# Substitutions in a nanobody directed at a WbuC cupin protein

The target is the cupin fold metalloprotein WbuC (a cupin domain-containing protein) from Fastidiosibacteraceae.

Target sequence: MKKIDHALMTAMAQNAKESPRLRAHHNFHAELSDLVNRLAIHLKKGTYIRPHRHSESHKWELIIALKGQMGVLIYDDMGVTVDKFVLGADGDTLGFEMKPNTWHALYAISEDALFFEVKPGPFTPTAEDDFAKWAPKEGDKEVVDFMRWQELAKVGESYS

Starting nanobody, numbered sequentially along the chain: EVQLVESGGGVVQPGRSLRLSCAASGFIFRLKSMHWVRQAPGKGLEWIGNIFSGGGTYYNPSLKSLVTISRDDSTNTLYLQMNSLRAEDTAIYYCARAYDDDPDWPIPYLGSWGKGTLVTVSS

Predicted starting complex, target first:
Amino acid sequence: MKKIDHALMTAMAQNAKESPRLRAHHNFHAELSDLVNRLAIHLKKGTYIRPHRHSESHKWELIIALKGQMGVLIYDDMGVTVDKFVLGADGDTLGFEMKPNTWHALYAISEDALFFEVKPGPFTPTAEDDFAKWAPKEGDKEVVDFMRWQELAKVGESYS
Amino acid sequence: EVQLVESGGGVVQPGRSLRLSCAASGFIFRLKSMHWVRQAPGKGLEWIGNIFSGGGTYYNPSLKSLVTISRDDSTNTLYLQMNSLRAEDTAIYYCARAYDDDPDWPIPYLGSWGKGTLVTVSS
């Protein structure tokens, strides 16, 4: 039996705080080859998740908020925002599921945010073509400006 | 204090096998993803692979057939088994602790590192 309890949440928050990426994953699946991947992800405000997709035809993804508030951006192939909403306990949206090939990114609105993710396995690394070419790579100088844009973006807008 | 201490390096003939160990202390080992990285003389860091807190492994595709990573959570020890060693496998081998279970950590952002153990493959 594996629980999402205060001890786990505290450990994940500490791991995210110590991480230069300002986020931390905790896997519930024992192996990457498990048929269903289940994981918790803690975000600190300021973490950068590069917009990406899961292009394999069976790779849906379910996300459920557990703590705090996050912004969710959904894009088309050209980086135009097609949906944007707040995910969190105090909003209208507590969770969402994405079809395969959905370009998406999340950012923390609160200082700490936590969500749970369920997606088909086995794990496969994200291919270079499944990272958005119109978004900076993790560590690029442009990340600060891009994240500011994500916070301000409206449906129909793109970074470039 | 987080400590990672590699051992098992040394001089070995080509074609032989070698098992490296990494003794871990100062953190809850069973909850952390662990990595092996190597650096050949005059070269950059080369990621070898990782093992998750649950025991799943993920390898650099160019090395997948040559290496096996394992862990023993009861002794807080990480292992690297290397087979059919070649001269180009001469390197300092490091163990490193990742901050979390994400398999896509860039090498510069791995958290704590050991001091490394030298493996020299020489006839």

All structures and changes in binding described here are predictions, not measurements.

1. The first variant carries W105->D in CDR3, where the tryptophan rests against target R21. Checked in silico, it looks about equal to the starting design, which remains the parent. The variant cannot be placed reliably on the target, so it is unclear whether aspartate makes up for the missing ring.

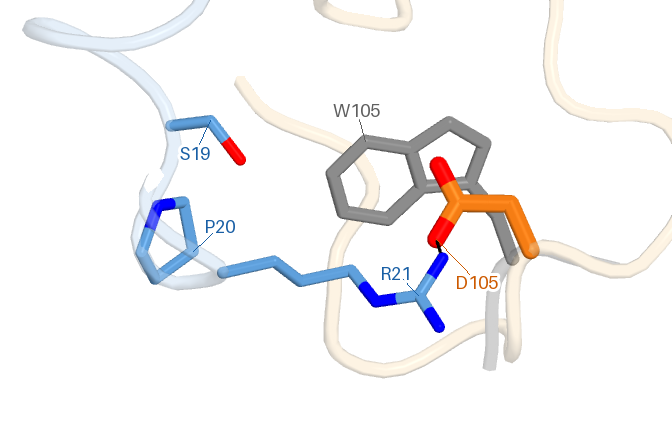
W105->D near target S19, P20 and R21, with the old side chain in gray, the new one in orange and target residues in blue. Each close-up shows one of several predicted models, with close polar atoms joined by dashes; the text follows the consensus of the predictions, so the two can differ.

2. F52->M replaces a CDR2 ring that lies against target L32. The variant looks like an improvement in predicted binding and becomes the parent. Methionine keeps the contact with target L32 and also reaches N27 and E31, possibly because its flexible chain adapts to this surface in the present background.

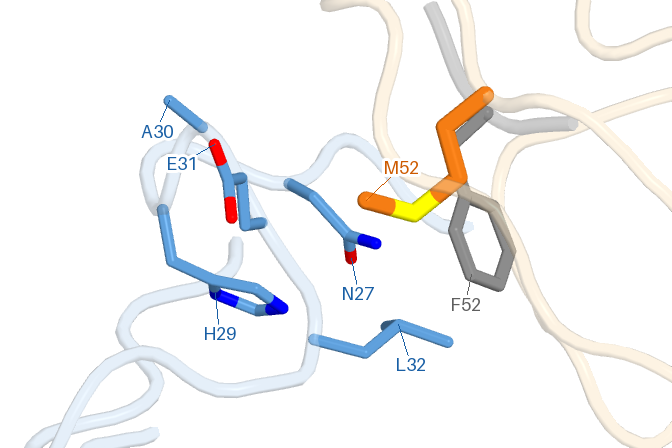
F52->M with target N27, H29, A30, E31 and L32.

3. K32->D reverses the charge of a CDR1 residue that hydrogen-bonds to target N15. Computed binding comes out about equal to that of the parent, which is kept. Aspartate also bonds to target N15, while binder L31 meets target L8 and binder R97 gains a hydrogen bond to target N15 and a salt bridge to E18. These added contacts bring no evident benefit here.

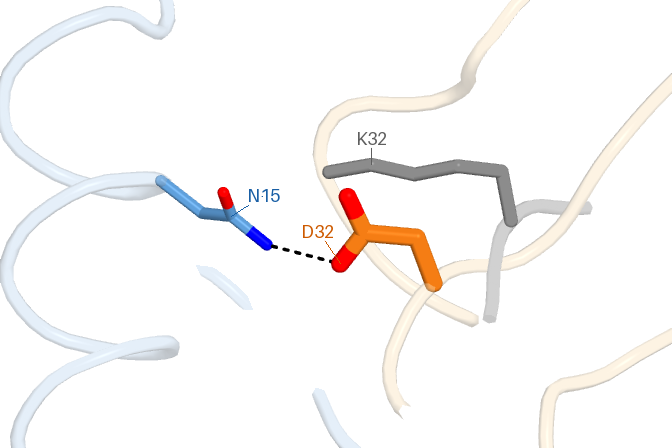
K32->D beside target N15.

4. K32->D/D100->S/P108->E combines that charge reversal with two CDR3 substitutions. In the parent, K32 bonds to target N15, D100 contacts target A24 and H25 and bonds to the H25 backbone, and P108 has no lasting contact. Prediction places the variant far above the parent, and all three substitutions are carried forward. S100 keeps the backbone bond and the contact with target A24, D32 only grazes target N15, and E108 has no consistent partner. Binder R97 again engages target N15 and E18, and binder Y99 gains a backbone hydrogen bond to N15. Serine may relieve charge crowding in an acidic loop, but its effect cannot be separated from the others.

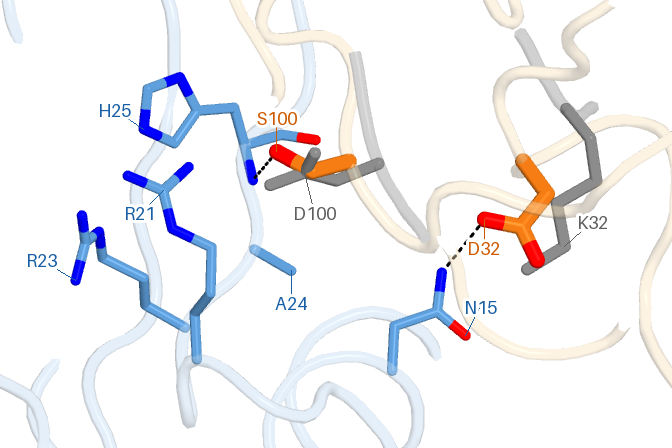
D100->S and K32->D with target N15, R21, R23, A24 and H25.

5. W105->Y puts a smaller aromatic residue in place of the tryptophan against target R21. The predicted effect is neutral, and the parent stands. Tyrosine makes the same contact, suggesting that the indole ring is not specifically needed.

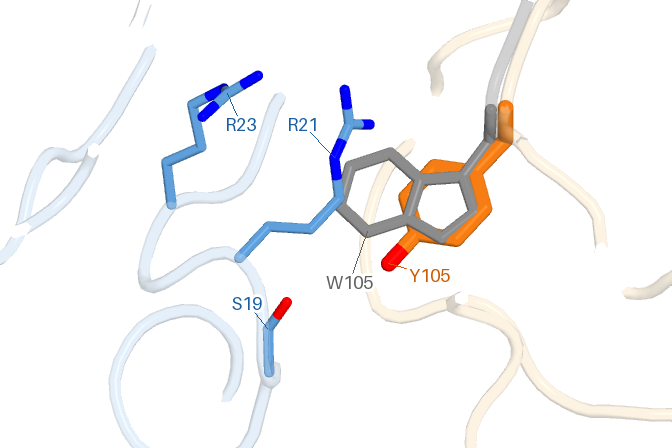
W105->Y with target S19, R21 and R23.

6. D101->R/D102->P/Y109->F alters three CDR3 residues. D101 lies along target H25, H26 and N27, hydrogen-bonding to the backbone at H25 and N27. D102 forms a salt bridge with target R21 and touches H25, while Y109 contacts target P20, R21 and E138. In silico, this variant looks like a large downgrade, and it is set aside. No dependable bound structure emerges. Proline cannot form the salt bridge and restricts the backbone, and arginine may fit poorly where the short aspartate sits.

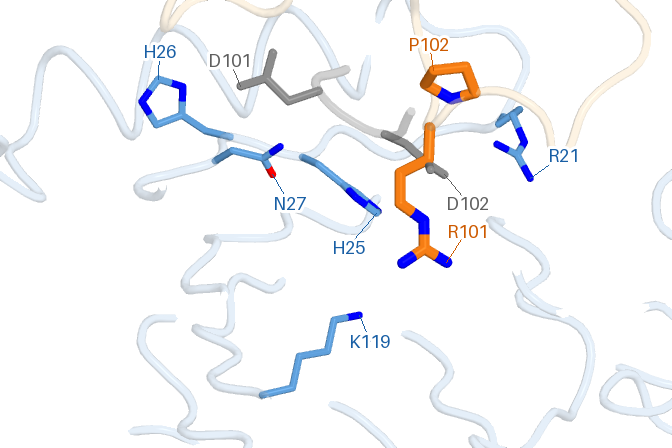
D101->R and D102->P, overlaid on the parent's pose, with target R21, H25, H26, N27 and K119.

7. Y99->Q/D101->T/D102->S changes the same two aspartates along with Y99, which lies across target N15, E18, S19 and P20 and bonds to N15 through its backbone. The variant looks like a long step backward in predicted binding, and the parent is retained. Its position on the target is uncertain. Loss of the aromatic surface and both carboxylates is a plausible cause, though their shares are unknown.

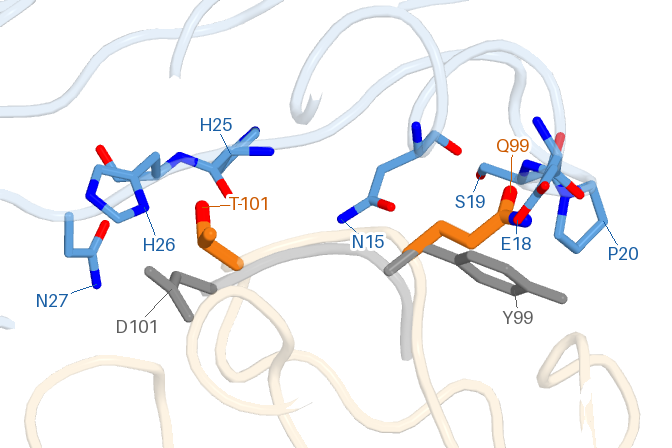
Y99->Q and D101->T, overlaid on the parent's pose, with target N15, E18 to P20 and H25 to N27.

8. Y99->H/S100->R/P103->V replaces the tyrosine beside target N15 and P20, the serine bonded to the target H25 backbone, and a proline resting on target L32 and F123. Modelled binding comes out far weaker than for the parent, which stays. The new contacts cannot be assigned with confidence. Arginine may be too bulky at position 100, and removing proline may loosen the loop.

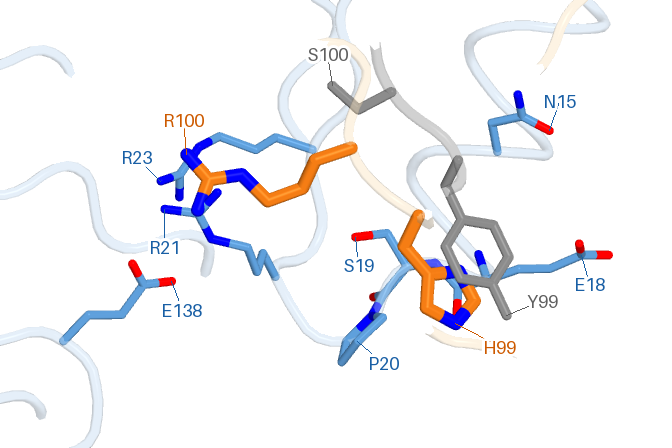
Y99->H and S100->R, overlaid on the parent's pose, with target N15, E18 to R21, R23 and E138.

9. Y99->N/D101->G/P103->N changes the residues facing the target's N15 to P20 stretch, its H25 to N27 strand and its L32/F123 patch, respectively. The calculation puts the variant far below the parent, and it is dropped. Its binding mode is unresolved. Glycine and the removal of proline probably make CDR3 more mobile, while the asparagines offer less nonpolar surface.

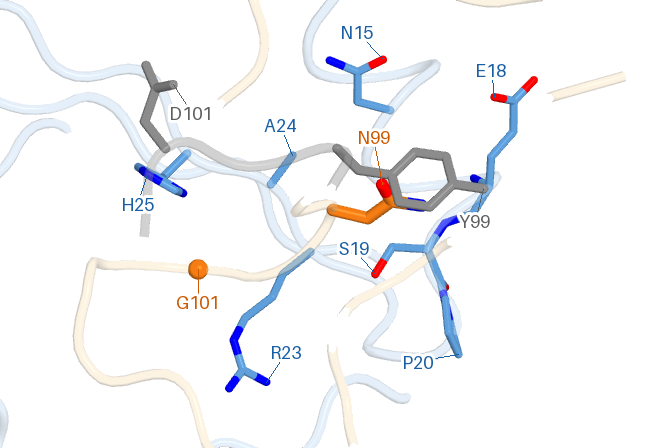
Y99->N and D101->G with target N15, E18 to P20 and R23 to H25.

10. Y109->N shortens the CDR3 side chain that meets target P20, R21 and E138. The prediction is a probable impairment, so tyrosine stays. Asparagine still touches target P20 and R21 but no longer reaches E138, and binder M52 picks up target N27. The reach and broad face of the tyrosine appear useful here.

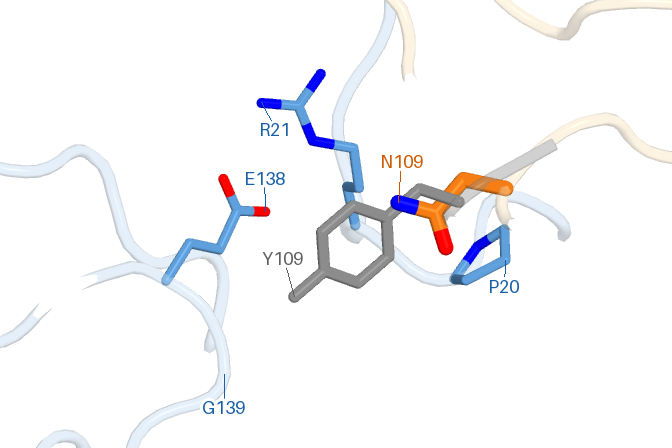
Y109->N with target P20, R21, E138 and G139.

11. Y99->T/D101->Q/D104->L replaces the tyrosine near target P20, the aspartate along the target H25 strand, and D104, which contacts target F123 and P125. Checked computationally, the variant looks much poorer than the parent and is not kept. No reliable arrangement of the complex is found. Threonine may cover too little surface and glutamine may disturb the strand pairing, but no single substitution can be blamed.

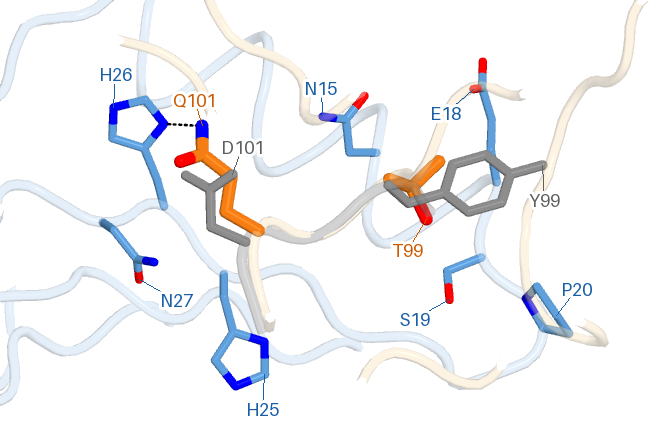
Y99->T and D101->Q with target N15, E18 to P20 and H25 to N27.

12. I28->T/D102->I/D104->L changes a CDR1 residue that brushes target A11, the aspartate paired with target R21, and the aspartate beside target F123 and P125. The variant looks like a major setback in predicted binding, leaving the parent in place. Its contacts are too uncertain to describe. Two hydrophobic replacements remove the charge that complements target R21 and may also reshape the loop.

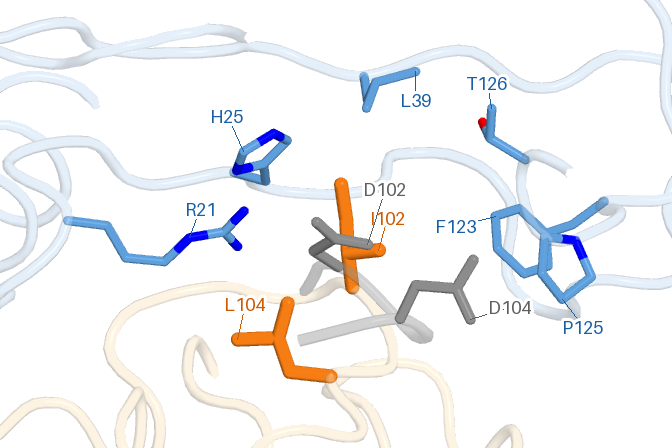
D102->I and D104->L with target R21, H25, L39, F123, P125 and T126.

13. D102->S/P103->S/Y109->Q replaces the salt-bridge partner of target R21, the proline on target L32 and F123, and the tyrosine on target P20, R21 and E138. Predicted binding comes out far weaker, and the parent is unchanged. The new residues only skim target H25, L32 and R21, respectively. Binder L31 gains packing and a backbone hydrogen bond with target H26, but binder Y58, D101 and D104 lose their packing against target F123, H25 and P125, respectively. Such widespread changes suggest that the interface as a whole shifts.

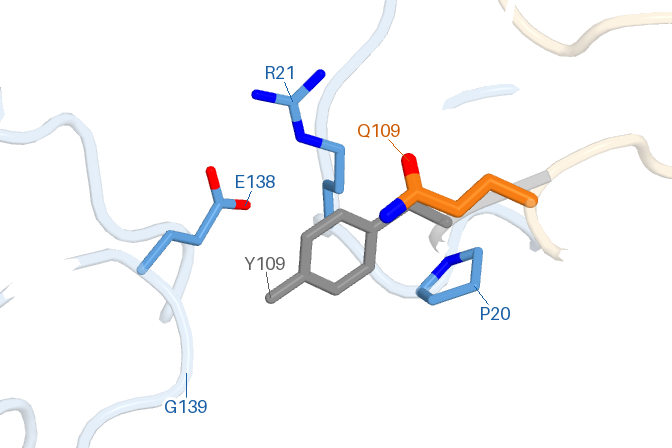
Y109->Q with target P20, R21, E138 and G139.

14. L31->I alters a CDR1 leucine in marginal contact with target L8, A11, N15 and H26. Computation ranks the variant level with the parent, and leucine is kept. Isoleucine settles against target A11, and binder M52 touches target N27. This peripheral position seems to accept either isomer.

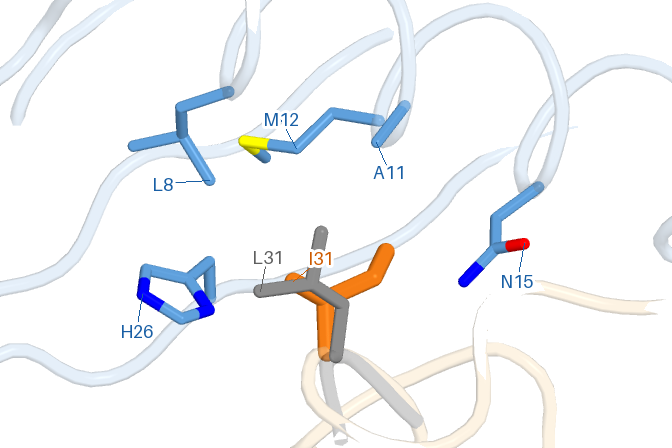
L31->I with target L8, A11, M12, N15 and H26.

15. D102->N exchanges the aspartate that pairs with target R21 and touches H25 for a neutral residue of similar size. Binding is expected to suffer, and the substitution is not adopted. Asparagine instead bonds to target N27 and contacts F123. Binder L31 and M52 gain contacts, but binder Y58 loses target F123, Y99 loses a backbone bond to target N15, and S100 loses target A24. Since the shape hardly changes, the negative charge is probably what matters.

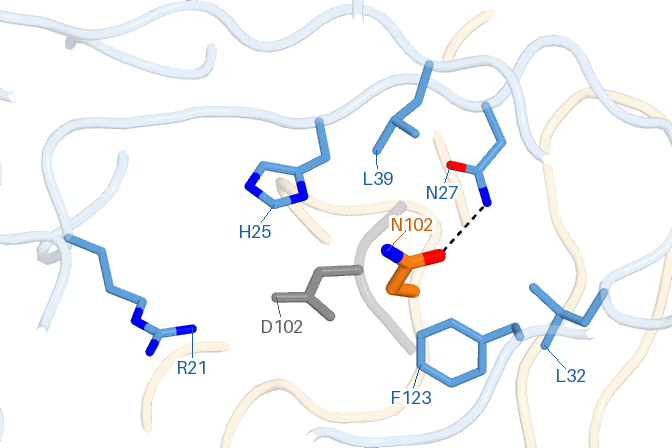
D102->N with target R21, H25, N27, L32, L39 and F123.

16. D104->Y introduces a ring where aspartate contacts target F123 and P125. In silico it looks like a downgrade, and the parent stands. Tyrosine touches the same two residues, while binder Y58 loses its contact with target F123. The larger side chain may compete with Y58 for a surface that is already covered.

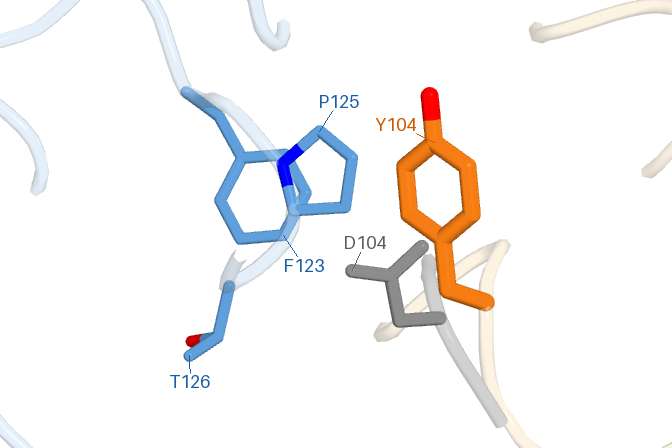
D104->Y with target F123, P125 and T126.

17. D32->K restores the starting lysine where aspartate lightly touches target N15. The variant looks far worse in predicted binding, so D32 is retained. Lysine bonds to target N15 and forms a salt bridge with E18, but binder R97 loses both of those interactions and binder D104 loses target P125. Lysine may displace R97 from its partners. Because the opposite exchange is neutral in variant 3, the cost appears to depend on S100, E108 or both.

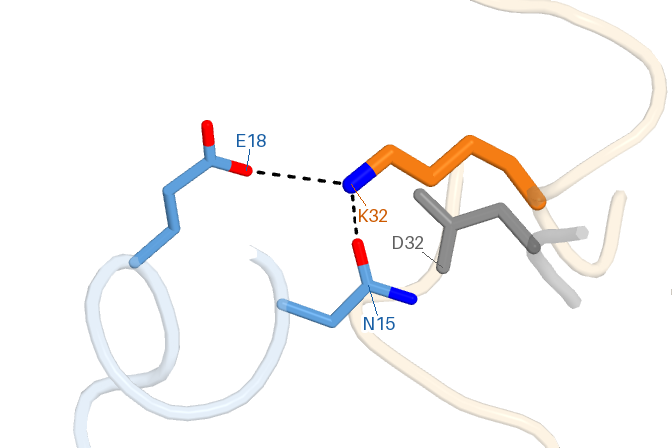
D32->K with target N15 and E18.

18. M52->F restores the starting phenylalanine where methionine, in this parent, rests on target L32 alone. Prediction places the variant above the parent, which it replaces. Phenylalanine keeps that contact. Binder D104 gains a backbone hydrogen bond to target R21 and loses P125, while binder P106 loses its contact with R21. The contacts do not clearly explain the contrast with variant 2, though the preference may depend on the three substitutions acquired in between.

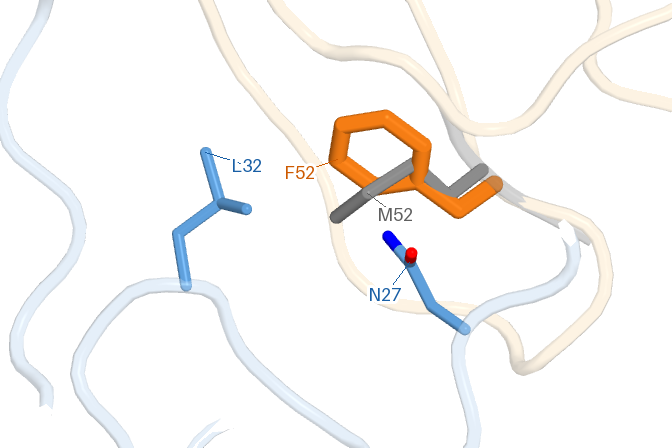
M52->F with target N27 and L32.

Variant 18 is the best design overall. It differs from the start by K32->D/D100->S/P108->E, is predicted to bind far better, and has a confidently modelled interface.

Final sequence: EVQLVESGGGVVQPGRSLRLSCAASGFIFRLDSMHWVRQAPGKGLEWIGNIFSGGGTYYNPSLKSLVTISRDDSTNTLYLQMNSLRAEDTAIYYCARAYSDDPDWPIEYLGSWGKGTLVTVSS

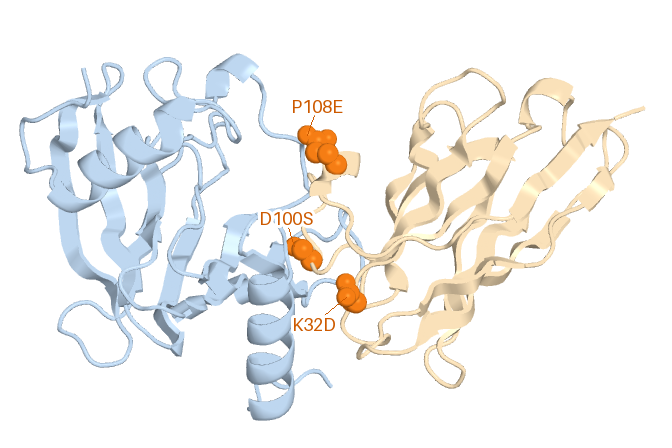
The final complex, with the target in pale blue, the binder in pale orange and side chains that differ from the start as orange spheres.

Against this target, the predictions favor a CDR3 that runs along the target strand from A24 to N27 with short polar residues. Binder S100 and D101 hydrogen-bond to that strand's backbone, and position 102 is best acidic, pairing with target R21. Binder Y99 covers target N15 and E18 to P20, and Y109 spans target P20, R21 and E138. Single substitutions support the value of D102 and Y109, whereas the case for Y99, S100, D101 and P103 rests on contacts and combined substitutions.

On the target's nonpolar L32/F123 patch, the favored design places binder F52, Y58 and P103, with the choice between phenylalanine and methionine at 52 depending on background. Binder S53 and G56 add hydrogen bonds to target H26 and A30. Target N15 and E18 appear best served by binder R97, with aspartate at binder position 32 alongside S100 and E108.

The predictions disfavor lysine at binder position 32 in that setting, loss of the charge at 102, a bulky ring at 104 and a short amide at 109. Every variant that replaces two or more residues from 99 to 104 at once is computed to bind far more weakly. Binder positions 31 and 105 tolerate the substitutions tried, without predicted gain.